Changes to a minibinder against nucleosome assembly protein

The target was the nucleosome assembly protein of Rhodosorus marinus.

Target sequence: MGNEERIVADLKTVSDRLKKYAAEHGRSVGLKMEEMELVEERRKLIRQLKGFWVKAMIRDETLTGQFSTKDIEILKHLVDIRTEEKQANQEFTIVFVFNENSFFSNPQICKKVTAHRSDGFVRVEPAAISWYENKSTFAEDHMNDGFCDSFSFFHWLESEEDLMGIALHIRGEFLSSAVDLFLSEVSGDDLFETETQTEDQDEESTLLSSDDDEY

Starting binder sequence: LRERIRALPNALARLYKYLVKRRVPLEEAVRLALAVVRREAGGSERLERYGRKMAESVLRNYAAKRRQ

Co-folded model of the target and the binder:
């Protein structure tokens, strides 16, 4: 009965320690050994939580705006996201690790990214995805959701462009927030700013919130 | 709200294609991008912040494209 709750509690603890570490040392070239151990511990805990990554990604405004319904089905098989830095702040690879699934045979999909420091311009390379027959999202994206040019996360993975800034968002904001995004389902009220009373004038008129029950 | 979250990147992608095709000057491109964000946000400050973040990325890509 408490195994998942214990895993979540441990995950929060590790996540908090990583936040303290980052606040004290800033982002330097590479990770120190202690930080690397915490990152690995976090990864092991996350692997025990079914659907962790897709739940966190759906709650990220930038990423969820790029998802089709089919993307969400595929992302249920995503079990790890990490970055591998090749040169300080110039090249990195985002590695998406998947369980066996019926869409493609890749155990990992690697998105190579080159970020030019002077102006923040980002070049990406198409990831190689070994789609099983008739599973590619390209053929179906033209008919889904009214996308003007077929916005799909897997289309972005296979693209040479990163117009909406997905790569740097993943590395710089999403990965560090993923645990908080996942846990926000538990508190319900913190999912989006428009869900809080923010100024107490959202649609429900006034969350007068002196007591916070929402209601 | 989710429909507006998806509508913003679509509108900005269409703007980017227009900017490239017409080789719009950078100052005008900024003005146009902000106008798109304001229009699509529909008065929502949350959507406007979200859209400005994406517009910034679009404009960086456009500036780099013009240098080529």
């Amino acid at each position: 009965m408490g195994n998942e709750e214990r895993i979540v509690a441990d995950l929060k603890t590790v996540s908090d320690r990583l936040k303290k570490y980052a606040a004290e040392h800033g982002r330097s070239v590479g990770l120190k050994m202690e930080e690397m151990e915490l990152v690995e511990e976090r990864r092991k805990l996350i692997r025990q939580l079914k659907g962790f990554w897709v739940k966190a990604m759906i709650r990220d405004e930038t990423l969820t705006g790029q998802f089709s319904t089919k993307d969400i089905e595929i992302l249920k098989h995503l079990v790890d996201i990490r970055t591998e830095e090749k040169q300080a702040n110039q090249e990195f690879t985002i590695v998406f690790v998947f369980n066996e699934n019926s869409f493609f045979s890749n155990p990992q999909i690697c998105k190579k990214v080159t970020a030019h420091r002077s102006d923040g311009f980002v070049r990406v390379e198409p990831a190689a995805i070994s789609w099983y027959e008739n599973k590619s999202t390209f053929a179906e994206d033209h008919m889904n959701d009214g996308f003007c040019d077929s916005f799909s996360f897997f289309h972005w993975l296979e693209s040479e462009e990163d117009l909406m800034g997905i790569a740097l968002h993943i590395r710089g904001e999403f990965l560090s927030s993923a645990v908080d995004l996942f846990l926000s389902e538990v508190s319900g009220d913190d999912l989006f700013e428009t869900e809080t009373q923010t100024e107490d004038q959202d649609e429900e008129s006034t969350l007068l919130s002196s007591d916070d029950d929402e209601y | 709200l989710r429909e507006r979250i998806r509508a913003l990147p679509n509108a900005l992608a269409r703007l980017y294609k227009y900017l490239v095709k017409r080789r719009v000057p950078l100052e005008e491109a900024v003005r146009l991008a902000l106008a798109v964000v304001r229009r699509e946000a529909g008065g929502s400050e949350r959507l406007e912040r979200y859209g400005r973040k994406m517009a910034e990325s679009v404009l960086r890509n456009y500036a780099a494209k013009r240098r080529q």

However plausible, the structures and binding effects described here were all computed, not measured.

The first candidate made the changes R49M/V58L in helix 3 of the starting design, the initial baseline. Binder Arg49 had no lasting target contact, while Val58 rested against target Leu163 and Met164. The pair underperformed in silico and was dropped. Leu58 traded that packing for a backbone hydrogen bond to target Leu163, and binder Pro9 and Ala13 left target Phe151. Leucine may have fitted poorly, though its effect was not isolated.

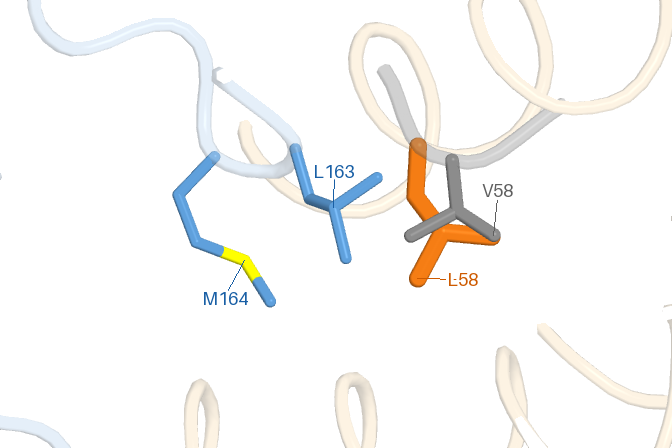
V58L, with the old side chain in gray, the new one in orange, and target Leu163 and Met164 in blue. These views use one predicted model apiece and draw its polar contacts as dashes; the text follows the consensus of the predictions, so the two can differ.

R14A shortened a helix 1 arginine that had no regular partner on the target. Predicted binding was essentially unchanged, and the baseline stayed. The binder shifted, gaining hydrogen bonds from Asn10 to the target Phe151 backbone and from Tyr16 to target Glu161, while its Ala13 lost contact. These differences may have offset one another.

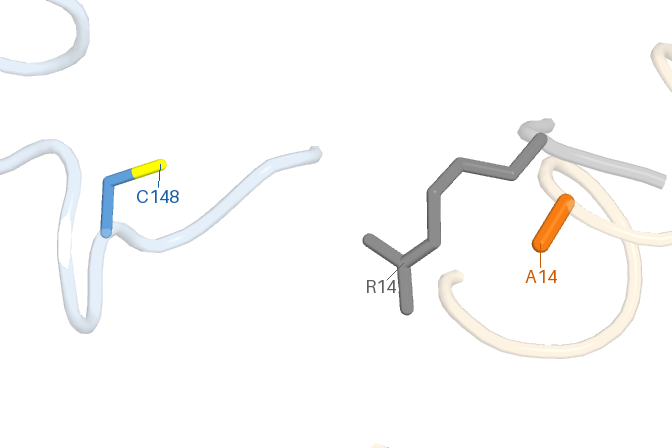
R14A, shown with target Cys148.

Y50L replaced a helix 3 tyrosine lying against target Glu61 and Thr62. This candidate was predicted to bind more tightly and became the baseline. Leu50 kept the same partners, while binder Tyr16 gained a hydrogen bond to target Glu161 and binder Pro9 left target Phe151. The smaller aliphatic side chain probably sat more easily here than the aromatic ring.

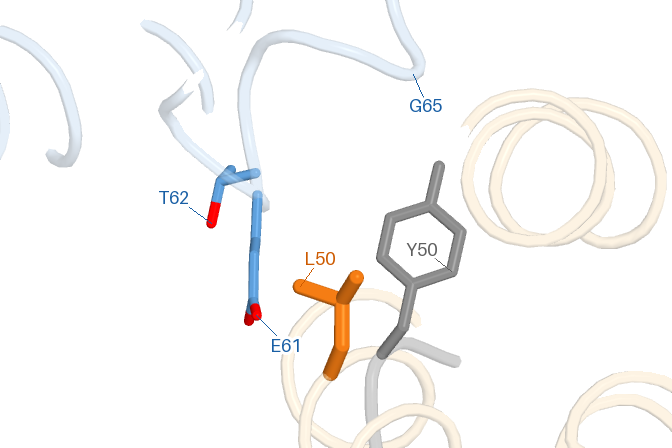
Y50L beside target Glu61, Thr62 and Gly65.

I5L/K17P altered helix 1, where Ile5 touched target Thr64 and Lys17 touched target Phe147. The result was about level by the score, and neither change was kept. Leu5 still met Thr64, but Pro17 had no stable contact, and binder Arg6 lost a hydrogen bond to the target Phe151 backbone. Proline usually strains a helix, and the contacts did not explain why it was tolerated.

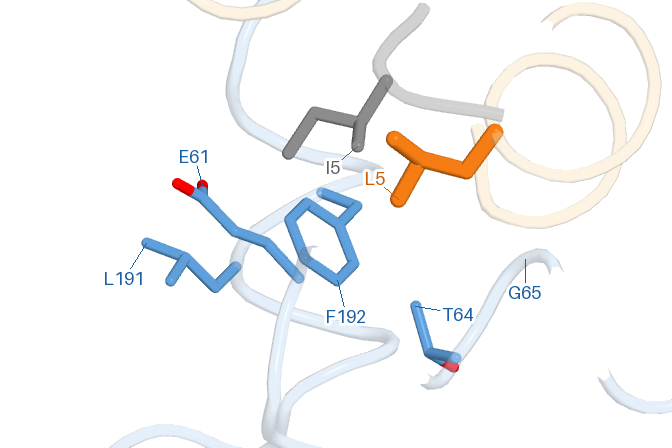
I5L with target Glu61, Thr64, Gly65, Leu191 and Phe192.

N10S changed a helix 1 asparagine that hydrogen-bonded to the backbone of target Phe151. It performed comparably in silico, so the baseline was retained. Ser10 only grazed Phe151, and in the shifted complex binder Arg6 lost its hydrogen bonds to the backbone of target Gly65 and Phe151. Why these losses cost so little was unclear.

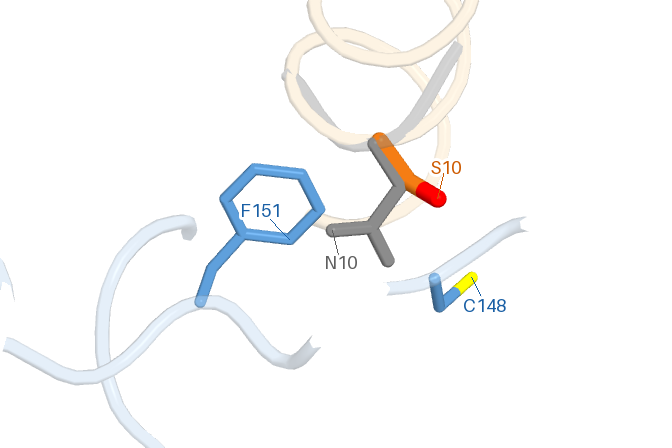
N10S with target Cys148 and Phe151, the old binder overlaid on the new pose.

P9N/E56R replaced Pro9, which met target Met164 from helix 1, and Glu56, a helix 3 residue without a consistent target contact. The pair outperformed the baseline in silico and was carried forward. Asn9 lay against target Phe151, while Arg56 remained unengaged. Removing proline may have relaxed the helix, and added positive charge may have suited this acidic target, but this candidate could not separate the two.

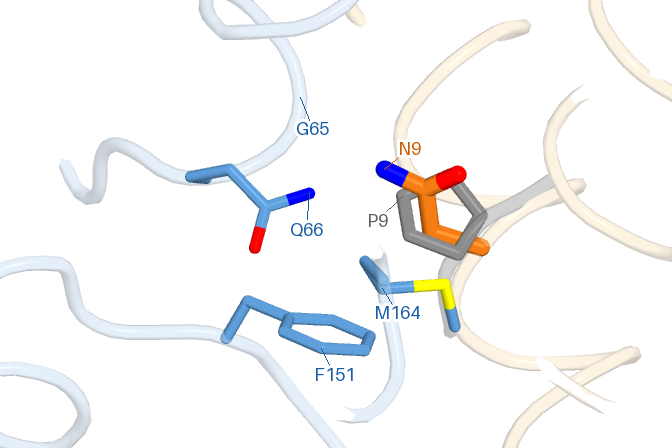
P9N among target Gly65, Gln66, Phe151 and Met164.

N9H/R60H put histidines in place of binder Asn9, which touched target Phe151, and binder Arg60, which touched target Gly120. The changes were predicted to diminish binding and were discarded. His9 kept Phe151 and added a hydrogen bond to target Gln66, while His60 moved to target Leu208. Binder Lys53, however, lost its hydrogen bonds to target Thr62 and His169. Losses along helix 3 may have outweighed the new bond.

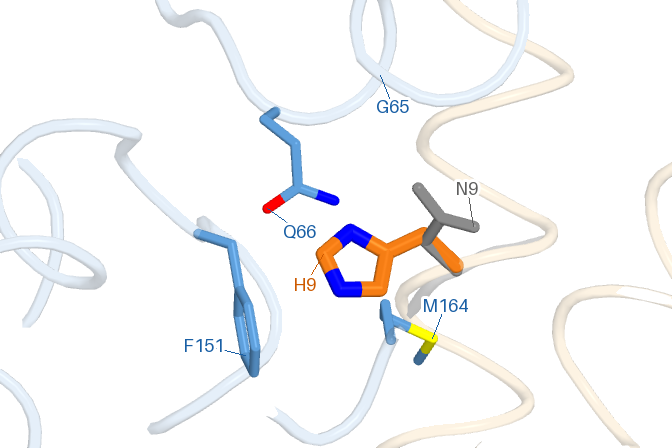
N9H with target Gln66, Phe151 and Met164, the old binder overlaid on the new pose.

I5M/M54R changed Ile5, against target Thr64, and Met54, which reached target Met164 from helix 3. Predicted binding hardly moved, and the baseline stood. Met5 kept Thr64, and Arg54 kept Met164 while hydrogen-bonding to the backbone of target Glu61 and Thr62. As the binder repositioned, its Asn9 left target Phe151 and its Asn10 lost a bond to the target Asp149 backbone, possibly cancelling the gains.

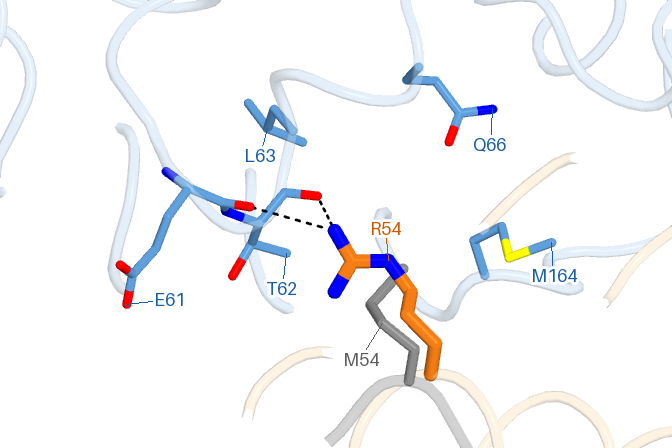
M54R with target Glu61, Thr62 and Met164.

R46W/V58A altered helix 3, where Arg46 formed a salt bridge with target Glu61 and Val58 sat against target Leu163 and Met164. The candidate was far inferior by the score and was set aside. The binder could not be placed reliably, so no new contacts could be read. Losing a charge pair and shrinking a hydrophobic side chain were both plausible causes.

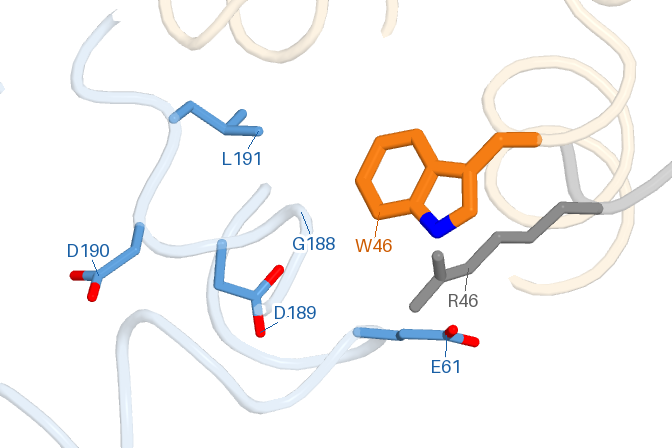
R46W with target Glu61, Asp189, Asp190 and Leu191.

I5M/L34E combined a change at Ile5, next to target Thr64, with one at Leu34, a helix 2 residue lacking steady target contact. The pair was predicted to boost binding and became the baseline. Met5 stayed on Thr64, and Glu34 found no partner. In a shifted pose, binder Arg2 reached target Ile72, binder Arg6 reached target Ser68, and binder Asn10 bonded to the target Phe151 backbone. Helix 1 seemed better seated, though neither change could be credited alone.

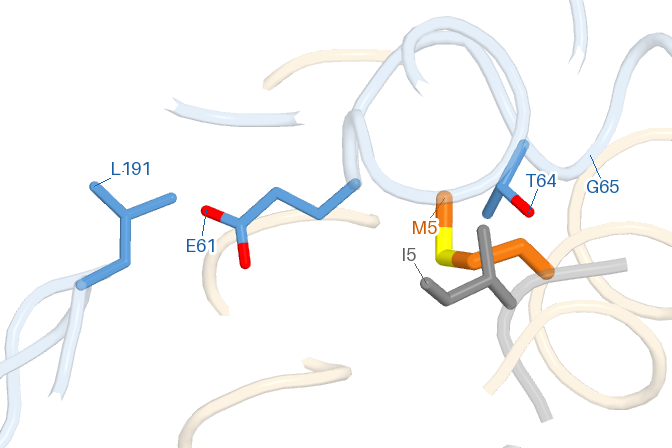
I5M beside target Glu61, Thr64, Gly65 and Leu191.

R2I/R14V replaced two helix 1 arginines. Arg2 lay against target Thr64 and Ile72 and hydrogen-bonded to the target Phe67 backbone, while Arg14 by now formed a salt bridge with target Asp149. The candidate was predicted to bind much more weakly and was dropped. Ile2 merely brushed the target, Val14 lost the bridge, and binder Arg6 lost its bonds to the backbone of target Gly65 and Phe151. The earlier tolerance of R14A pointed toward position 2 as the cause, although Arg14 had lacked its bridge then.

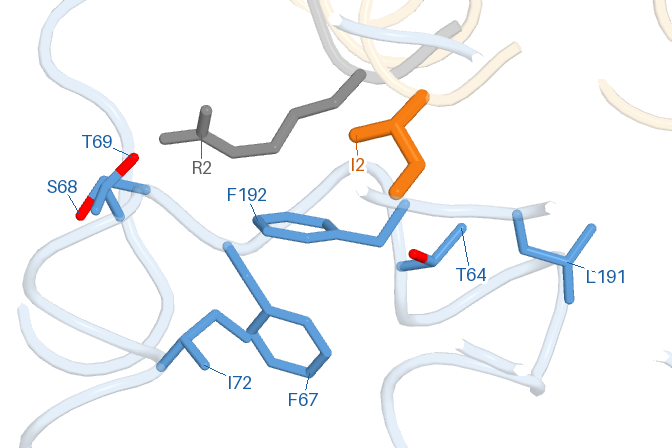
R2I with target Thr64, Phe67, Ile72 and Phe192.

L1P/Y16F changed the N-terminal Leu1, which touched target Glu61 and Thr64, and helix 1 Tyr16, which touched target Glu161 and Leu163 and hydrogen-bonded to the glutamate. It underperformed in silico and was not adopted. The pose moved, Pro1 came away from the target, and Phe16 retained only Leu163. The missing tyrosine hydroxyl and the lost terminal packing could each have contributed.

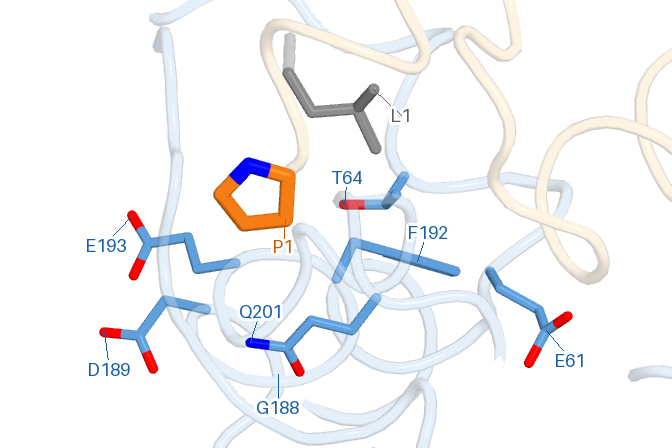
L1P with target Glu61, Thr64 and Phe192.

N9P restored the starting proline in helix 1, where Asn9 now contacted target Phe151 and Met164. The reversion was inferior by the score, so asparagine stayed. Pro9 met target Gly65 and Met164 but not Phe151. The binder shifted, taking its Arg2 off target Thr64 and Ile72 and its Arg6 off target Ser68. Proline lacks a backbone amide hydrogen and may have distorted this stretch of helix. This single change suggested that P9N had contributed to the earlier gain.

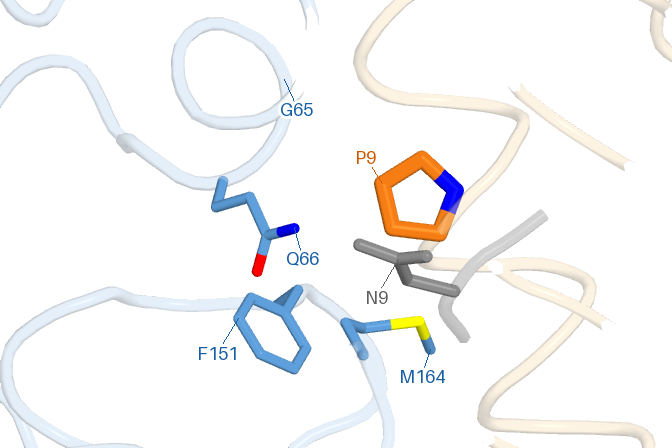
N9P among target Gly65, Gln66, Phe151 and Met164.

R6F/N9I placed hydrophobic residues in helix 1. Arg6 had hydrogen-bonded to the backbone of target Gly65, Phe67 and Phe151, and Asn9 had touched target Phe151 and Met164. Predicted binding fell sharply, and the baseline was kept. No trustworthy bound arrangement emerged. Phenylalanine cannot donate arginine's side-chain hydrogen bonds, a likely cause, although Ile9 may have shared the blame.

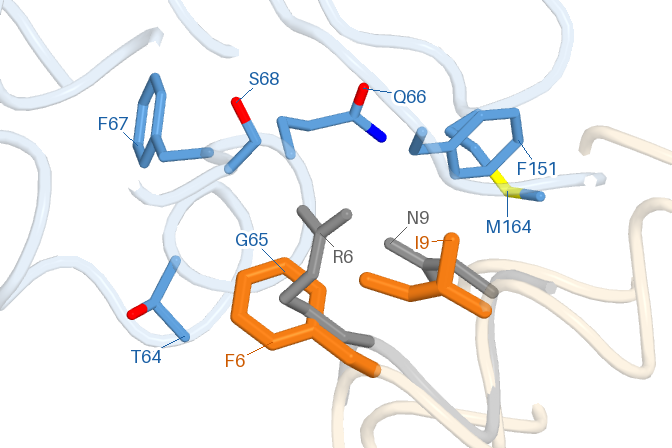
R6F/N9I overlaid on the earlier design's pose, with target Gly65, Phe67, Phe151 and Met164.

R2D/L50Y reversed the charge of binder Arg2, which engaged target Thr64, Phe67 and Ile72, and restored tyrosine at binder Leu50, which touched target Glu61. The pair was predicted to bind more weakly and was discarded. Asp2 kept only Thr64, while Tyr50 met target Glu61 and Thr62. The binder moved, and its Arg14 lost the bridge to target Asp149. Aspartate was probably too short and too acidic, and undoing Y50L may have added to the cost.

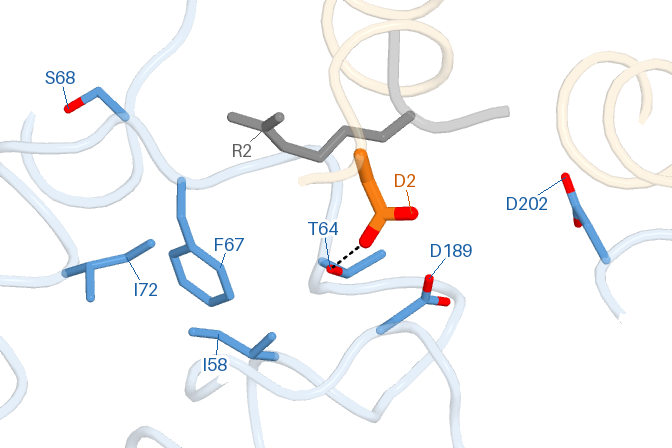
R2D with target Thr64, Phe67, Ile72, Asp189 and Asp202.

R2Y changed only Arg2, with its packing against target Thr64 and Ile72 and its bond to the target Phe67 backbone. The candidate underperformed in silico, and arginine remained. Tyr2 preserved the Thr64 contact and the hydrogen bond but missed Ile72. In the altered pose, binder Arg6 lost its own bond to Phe67, and binder Asn9 and Ala13 left target Met164 and Phe151, respectively. Accommodating the ring apparently unsettled the rest of helix 1.

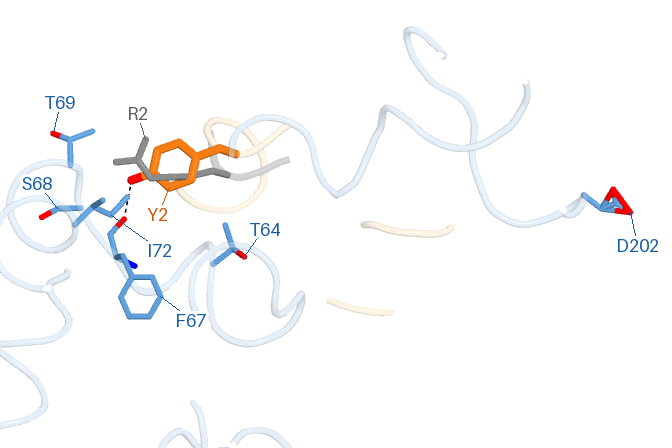
R2Y beside target Thr64, Phe67 and Ile72.

N10A/R46D replaced binder Asn10, which touched target Asp149 and bonded to the target Phe151 backbone, and binder Arg46, the salt-bridge partner of target Glu61. The changes were predicted to diminish binding greatly and were not kept. Ala10 made only glancing contact, Asp46 made none that persisted, and binder Tyr16 lost target Glu161. Since N10S had been tolerated earlier, repulsion between Asp46 and Glu61 seemed the likelier cause, though it was not isolated.

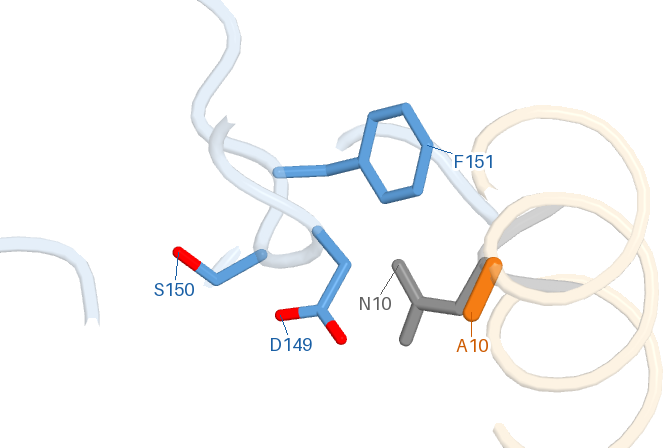
N10A with target Asp149, Ser150 and Phe151.

The best design overall carried I5M/P9N/L34E/Y50L/E56R. It was far superior to the start by the score, and its interface was predicted with confidence.

Final binder sequence: LRERMRALNNALARLYKYLVKRRVPLEEAVRLAEAVVRREAGGSERLERLGRKMARSVLRNYAAKRRQ

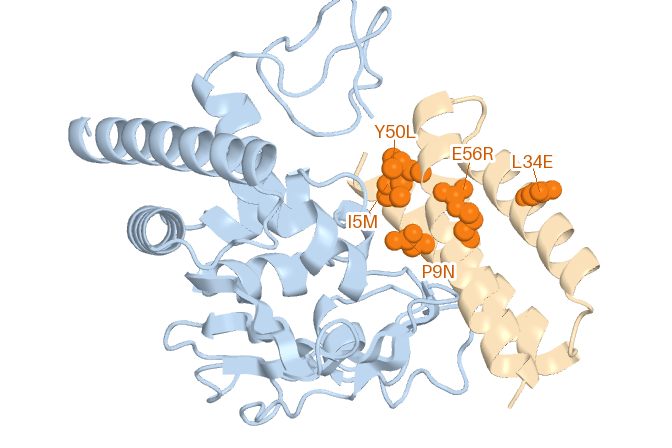
The final complex, with the target in pale blue, the binder in pale orange, and side chains that differ from the start as orange spheres.

The predictions favored a binder that met this acidic target with helices 1 and 3. On helix 1, they favored arginines at positions 2 and 6, long hydrogen-bond donors able to reach the target backbone around Phe67. Single changes supported arginine over tyrosine at position 2 and asparagine over proline at position 9, whereas the case for Arg6 rested on its contacts and a paired change. Binder Asn10, Arg14 and Tyr16 added polar links to target Phe151, Asp149 and Glu161, respectively, although positions 10 and 14 tolerated smaller residues in earlier baselines. Binder position 5 accepted several hydrophobic side chains against target Thr64.

On helix 3, the predictions favored leucine over tyrosine at position 50. The preferred design also held positive charges at Arg46 and Lys53, facing target Glu61 and Glu173, and hydrophobic Met54 and Val58 over the target patch of Leu163 and Met164, with binder Ser57 and Asn61 bonding to the nearby target backbone. The changes to avoid, judged mostly from pairs, were replacing the arginine at binder position 2, 6 or 46 with a hydrophobic or acidic residue, resizing Val58, removing the Tyr16 hydroxyl, and placing proline at position 1 or 9.